# Mutating a nanobody against a MaoC family dehydratase

The target is a MaoC family dehydratase from Comamonadaceae.

Target sequence: MIDKKHIGYAPPPILWDVEKGRIAFFAKVIGLTDPIHTDEAAAKAAGYRGIVAPPTFIFGAPGDSGETMKLIETLEIDLGKVLHGEQRFDFHAPVCAGDTLRFQSKVSDIYDKKGGALEFVVNGTKVTNQLGEHVADLHSVIVVRHG

Starting nanobody, numbered sequentially along the chain: QVQLVESGGGLVQAGDSLRLSCAASGRTDSIRVMAWFRQAPGKEREFVAAILLRYGSTYYADSVRGRFTISKDNAKNTVNLRMNSLKSEDTAIYYCAATTKRLILDLTGPEEYNYWGQGTQVTVSS

A model of the two together, with the target as the first chain:
Amino acid sequence: MIDKKHIGYAPPPILWDVEKGRIAFFAKVIGLTDPIHTDEAAAKAAGYRGIVAPPTFIFGAPGDSGETMKLIETLEIDLGKVLHGEQRFDFHAPVCAGDTLRFQSKVSDIYDKKGGALEFVVNGTKVTNQLGEHVADLHSVIVVRHG
Amino acid sequence: QVQLVESGGGLVQAGDSLRLSCAASGRTDSIRVMAWFRQAPGKEREFVAAILLRYGSTYYADSVRGRFTISKDNAKNTVNLRMNSLKSEDTAIYYCAATTKRLILDLTGPEEYNYWGQGTQVTVSS
């Protein structure tokens, strides 16, 4: 059983520099053709500080997966028992090339079901940028199977 | 391509204050985080404080929170560590560290830092 004293745990943040090549590659993979995702001049003409990531770009961000691995280590979870859990994202501001994103996580809940056979760690991550803007909230649940 | 030089170490008495400085040169525009680590004799190098250069946000080890202040001076490309209420436990070699990594998973981990200074000795007598 994961110790409930970890409710409220907030590790040091993960920092990630958003590279324009990574945005452009992602936009191409998902079939976006708007030049704001690949052409810096077009993005700036549209009023953005750089090439614009589509909202779904942050789903696969290393900051999100890195926060999950930090929780698994800190809570001493057996990685071999981890199941895929719920993930949800709320987007508030655009992500642009040249941004530095700060991922700040906090464990909001730890509970079990089926008499401890399944444990759940609920994690919220606040994502901000170098301008102090609130970019996104990521909500995830790590599911641990004991039996 | 980044060079770090610490200064300001010395011998002080418990309760005194001391200010360390770290001057960065070379490709300083690529630095994302600057930090102080320390190493006492026979111990592992441990995290003291960090400053996120683009944010200005600061982070501290629990053992120094409230006593130490990390700050930056952009005009001089320096990062300072003001150490107040020094204790004998603070005796160590203090290292300035910097990282140019685009992804930093644990800013308290020495493995995240790819540039290090030579260290400056701080000795706190009781």

Every structure and binding outcome here comes from computational prediction, not measurement.

## R32H

Mutating CDR1 with R32H gives a poorer predicted binder than the starting design, which remains the current lead. The nanobody's Arg32 lies against the target's Asp17 and forms a salt bridge with it. Histidine is shorter and mostly uncharged, so it probably cannot replace that pairing, though the variant has no reliable pose to inspect.

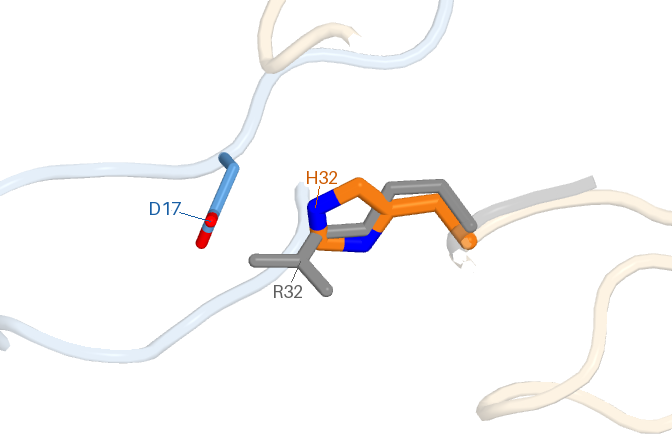
R32H beside target Asp17, with the old side chain in gray, the new one in orange and the target in blue. Here and below, any dashes link polar atoms that lie close in one sampled model; the discussion ignores those that don't recur across predictions.

## R54K

R54K, in CDR2, is computed to be neutral and is not kept. The binder's Arg54 hydrogen-bonds to target Thr100 and the backbone of Gly98. Lysine keeps the Thr100 bond, loses Gly98 and settles against Gln130. Elsewhere, binder Tyr55 gains a hydrogen bond to the backbone of target Arg102, and the binder's own Arg102 gains a salt bridge to target Glu19. These shifts seem to balance out.

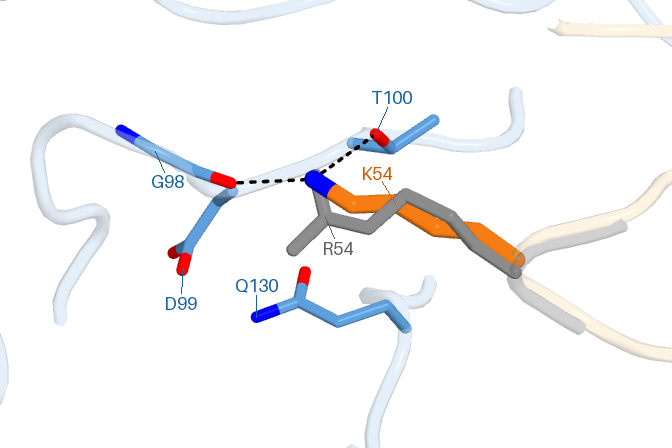
R54K with target Gly98, Asp99, Thr100 and Gln130.

## R32S

The R32S mutation is computed to be unfavorable, so arginine stays. No dependable pose emerges, but a small, neutral serine cannot reproduce the salt bridge to target Asp17. As with histidine, polarity without reach and positive charge appears insufficient.

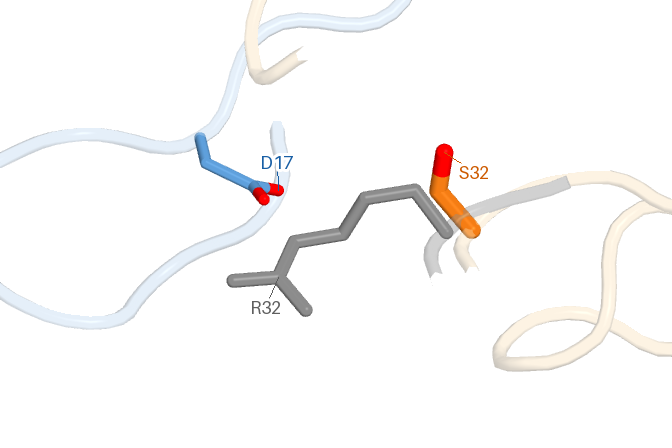
R32S next to target Asp17.

## L52K and L103I

Combining L52K in CDR2 with L103I in CDR3 yields a far poorer predicted binder, and both are dropped. In the current lead, Leu52 rests on target Leu15, while Leu103 sits against target Trp16 and Pro62. The variant cannot be placed with confidence. Lysine may put a charge into a hydrophobic contact, and isoleucine's branch near the backbone may fit badly, but this pair cannot tell us which matters more.

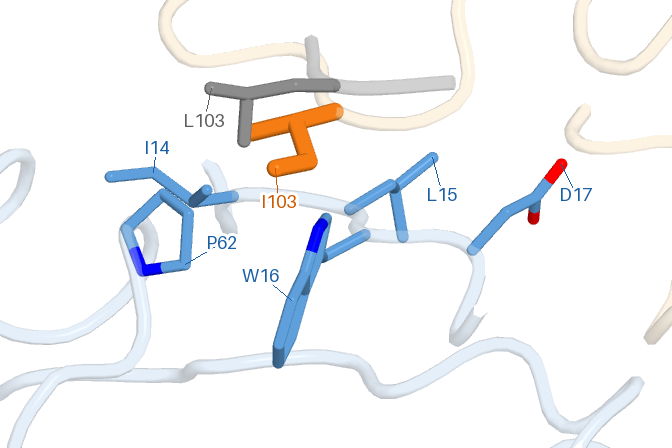
L103I, laid onto the earlier design's pose, near target Leu15, Trp16 and Pro62.

## R102K

With R102K in CDR3, the nanobody is a better predicted binder and becomes the current lead. Like the arginine before it, Lys102 makes a backbone-to-backbone hydrogen bond with target Asp17 and lies against Asp17 and Glu19. Its salt bridge, however, moves from Asp17 to Glu19.

Since binder Arg32 already pairs with Asp17, lysine may spread the positive charge more usefully over this acidic patch. A Glu19 bridge also appeared with R54K without a net gain, so it may not be the whole explanation.

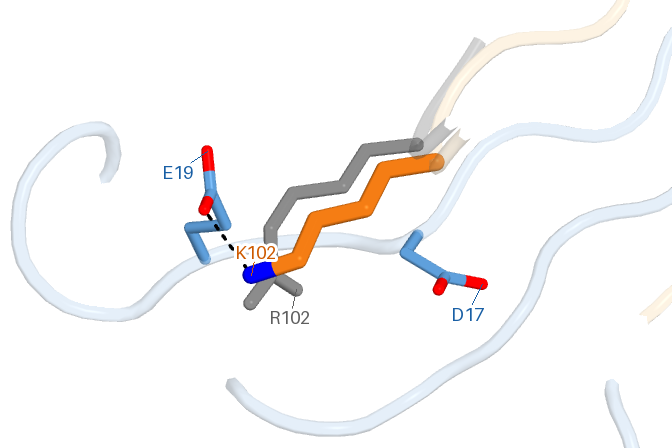
The binder's R102K mutation with target Asp17 and Glu19.

## S57A and L103V

Together, S57A in CDR2 and L103V in CDR3 are computed to be unfavorable, and neither carries forward. Alanine gives up the hydrogen bond from Ser57 to target Arg102. Valine still touches target Pro62 but no longer reaches Trp16. Meanwhile, target Lys70 trades its hydrogen bond with the backbone of binder Leu105 for a salt bridge with binder Asp106. Each mutation removes a contact, so either could be responsible.

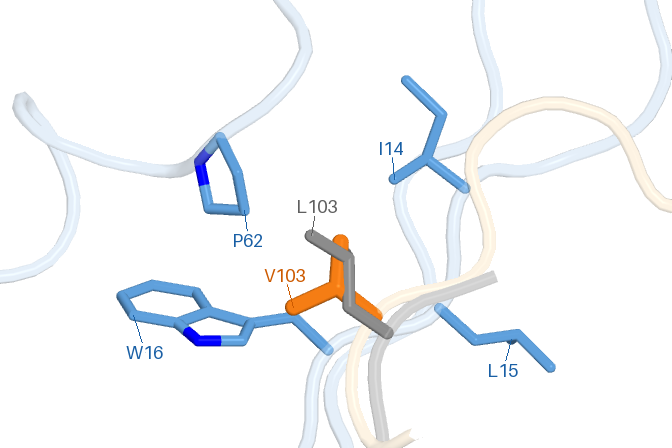
L103V among target Ile14, Leu15, Trp16 and Pro62.

## R54Q and Y55L

The CDR2 pair R54Q and Y55L leaves predicted binding about the same, and the current lead stands. Gln54 preserves the hydrogen bond to target Thr100 but loses arginine's packing against Thr100 and Gln130. Tyr55 hydrogen-bonds to the target backbone at Thr100, Thr128 and Asn129 and leans on Arg102 and Asn129. Leucine simply rests against target Arg102 and Gln130. Losing those bonds at no net cost suggests that nonpolar contact can serve at position 55.

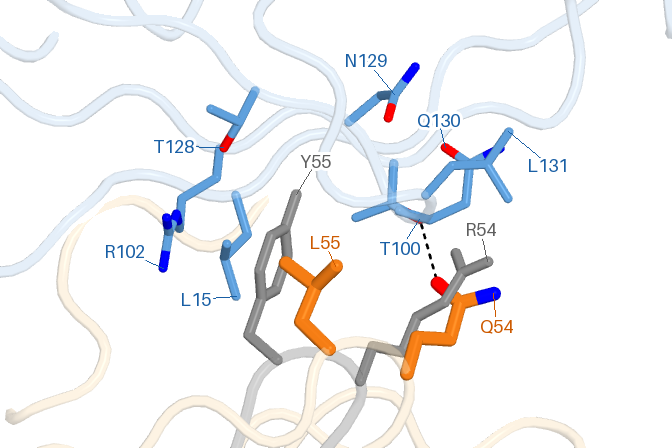
Y55L and R54Q with target Thr100, Arg102, Thr128, Asn129 and Gln130.

## L105Q

L105Q in CDR3 makes a poorer predicted binder and is discarded. The hydrogen bond to target Lys70 survives, since it comes from the binder's backbone, but leucine's contact with target Ile14 disappears. A polar amide is probably a weak substitute beside that hydrocarbon side chain.

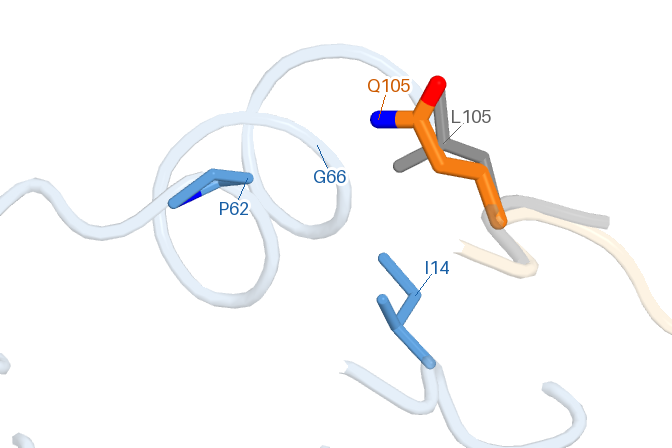
L105Q near target Ile14, Pro62 and Gly66.

## L52S and S57E

A variant carrying L52S and S57E, both in CDR2, is neither a better nor a poorer predicted binder, and it is set aside. Ser52 only grazes target Leu15, where leucine made solid contact. Glu57 lies along target Arg102 and replaces serine's hydrogen bond with a salt bridge, while binder Tyr55 picks up contact with target Thr100. Both mutations could be harmless, or a gain could be masking a loss.

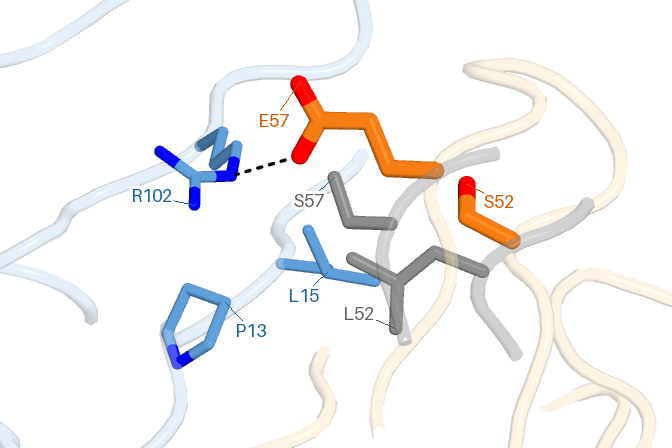
L52S and S57E with target Pro13, Leu15 and Arg102.

## R32Y

Placing an aromatic ring in CDR1 through R32Y is computed to be unfavorable, so the current lead keeps Arg32. The variant's pose is uncertain. Tyrosine has bulk but no positive charge to offer target Asp17. Histidine, serine and tyrosine differ widely in shape, which makes the missing salt bridge their likeliest shared problem.

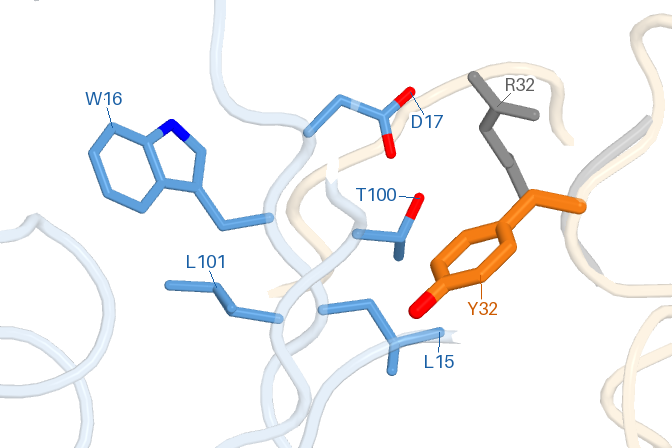
R32Y, superimposed on the earlier design's pose, near target Leu15, Trp16, Asp17 and Thr100.

## Y59R

Y59R in CDR2 is computed to be strongly unfavorable and goes no further. The binder's Tyr59 lies against target Pro12 and Pro13, and aromatic faces generally pair well with proline rings. A flexible, charged arginine may lose that fit and could be repelled by the nearby target Arg102. Without a trustworthy pose, both ideas remain inferences.

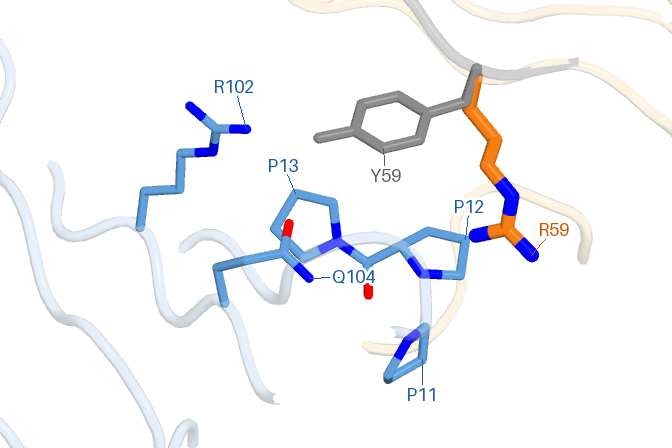
Y59R, laid onto the earlier design's pose, with target Pro12, Pro13, Arg102 and Gln104.

## S57E

On its own, S57E is computed to be favorable, and it joins R102K in the current lead. The hydrogen bond to target Arg102 becomes a salt bridge, which plausibly outweighs the lost contact between binder Leu107 and target Pro13.

This also helps interpret the L52S and S57E pair, made on the same background. Adding L52S erases the benefit, so leucine's contact with target Leu15 probably does matter.

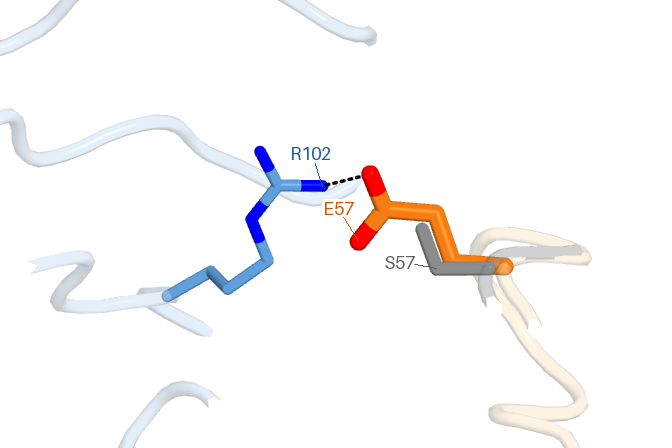
S57E facing target Arg102.

## Y55F and E57D

Introducing Y55F and E57D in CDR2 produces a far better predicted binder, which takes over as the current lead. Without the hydroxyl, position 55 loses its hydrogen bonds to the target backbone at Thr100, Thr128, Asn129 and Gln130. The ring still rests on target Arg102, Asn129 and Gln130, and now also on Leu15 and Thr100. Asp57 keeps the salt bridge to target Arg102, and binder Leu107 regains target Pro13.

Burying a hydroxyl means stripping away its water, so its hydrogen bonds may bring little net benefit, and phenylalanine may be freer to settle in. The shorter aspartate could also help seat the loop. Because the mutations arrive together, neither can take sole credit.

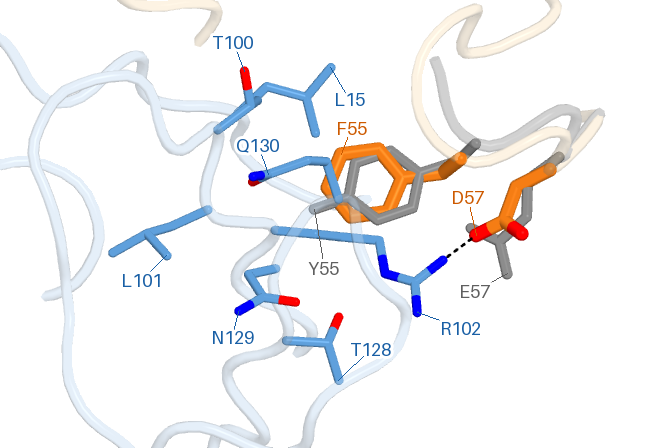
Y55F and E57D with target Leu15, Thr100, Arg102, Asn129 and Gln130.

## R54L

Predicted binding is essentially unchanged by R54L, and arginine is retained. Leucine loses the hydrogen bonds to target Thr100 and the Gly98 backbone but lies against Thr100 and Gln130. Alongside the lysine and glutamine variants, this suggests that binder position 54 needs neither charge nor hydrogen bonding.

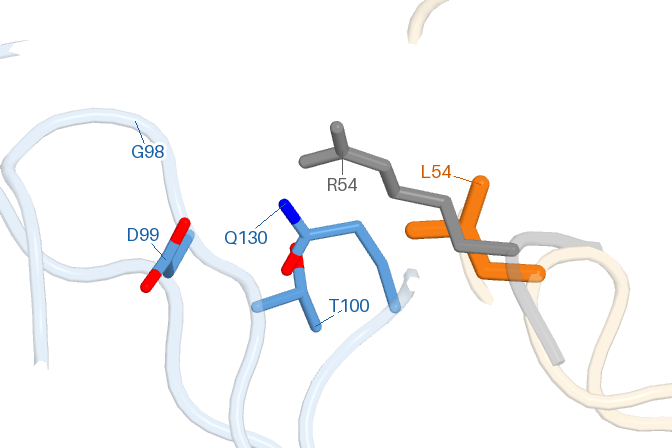
R54L beside target Gly98, Asp99, Thr100 and Gln130.

## D57Q

D57Q gives a comparable predicted binder, so Asp57 stays. Glutamine replaces the salt bridge with a hydrogen bond and packing against the same target Arg102. A negative charge is evidently optional in this background. What seems to count is engaging that arginine well, which an amide with more reach than serine can also do.

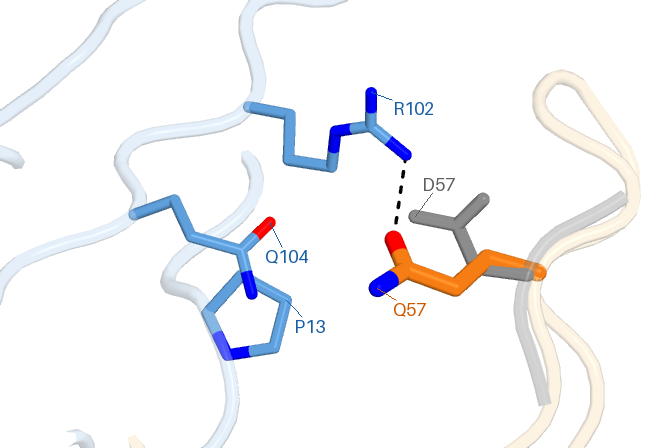
D57Q with target Pro13, Arg102 and Gln104.

## F55W

Enlarging the CDR2 ring with F55W is computed to be unfavorable, and phenylalanine remains. Tryptophan touches the same target residues and adds a hydrogen bond to the Asn129 backbone, while binder Arg54 loses its bond to target Gly98. R54L lost that bond without penalty, so the contacts do not really explain the result. The larger ring may simply fit less comfortably.

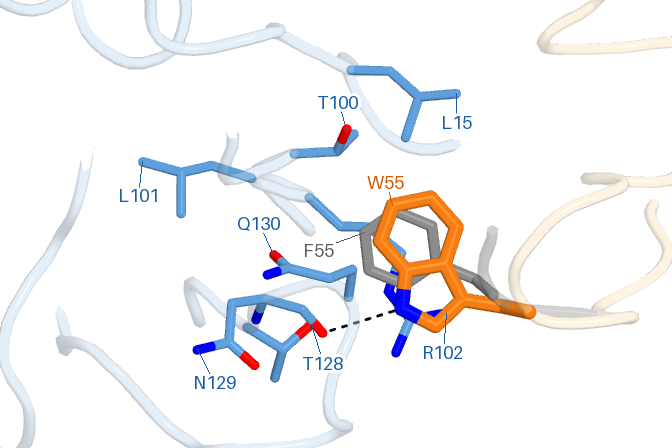
F55W among target Leu15, Thr100, Arg102, Asn129 and Gln130.

## V33I

In CDR1, V33I is computed to be neutral and is not adopted. Val33 only brushes target Leu15, whereas isoleucine makes fuller contact. That leucine is already met by binder Leu52, Phe55 and Ile104, so further coverage may add little.

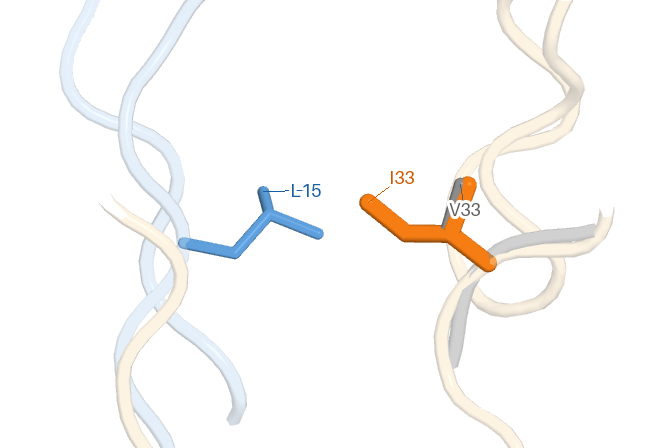
V33I next to target Leu15.

## The final design: Y55F, S57D and R102K

The best design overall carries Y55F, S57D (reached through S57E) and R102K. It is a far better predicted binder than the starting nanobody, and its interface is modelled with confidence.

Final sequence: QVQLVESGGGLVQAGDSLRLSCAASGRTDSIRVMAWFRQAPGKEREFVAAILLRFGDTYYADSVRGRFTISKDNAKNTVNLRMNSLKSEDTAIYYCAATTKKLILDLTGPEEYNYWGQGTQVTVSS

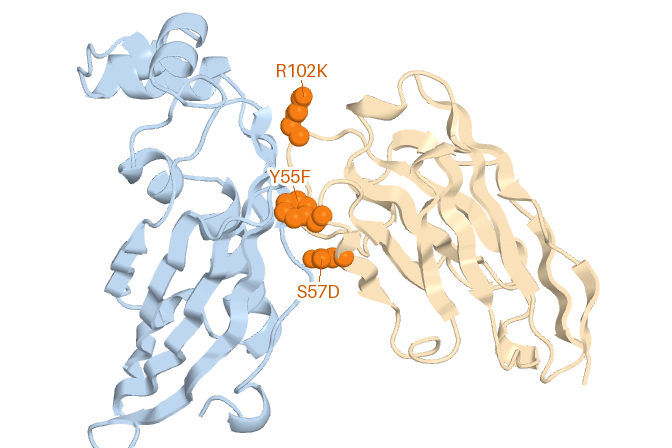
The whole final complex, with the target in pale blue, the binder in pale orange and the Y55F, S57D and R102K side chains as orange spheres.

## What this target wants from a binder

The predictions favor positive charge facing the target's Asp17 and Glu19, with arginine at binder position 32 and lysine at 102. In the final model, Arg32 supplies the salt bridge to Asp17, while Lys102 contacts Asp17 and no longer shows its Glu19 bridge. CDR3 also pairs with the target backbone, through Lys102 to Asp17 and Ile104 to Leu15.

Along the target's Pro12 to Trp16 stretch, they favor nonpolar contact. Binder Tyr59 and Leu107 cover the prolines, Leu105 meets Ile14, Leu52 and Ile104 meet Leu15, and Leu103 spans Trp16 and Pro62. Around target Arg102, the preferred combination is phenylalanine at binder position 55 with aspartate or glutamine at 57. Binder position 54 is permissive, and 33 accepts valine or isoleucine.

On the binder, the predictions argue against removing the charge at 32, or placing arginine at 59, glutamine at 105 or tryptophan at 55. Polar residues at 52 and β-branched ones at 103 also look risky, although that evidence comes from paired mutations.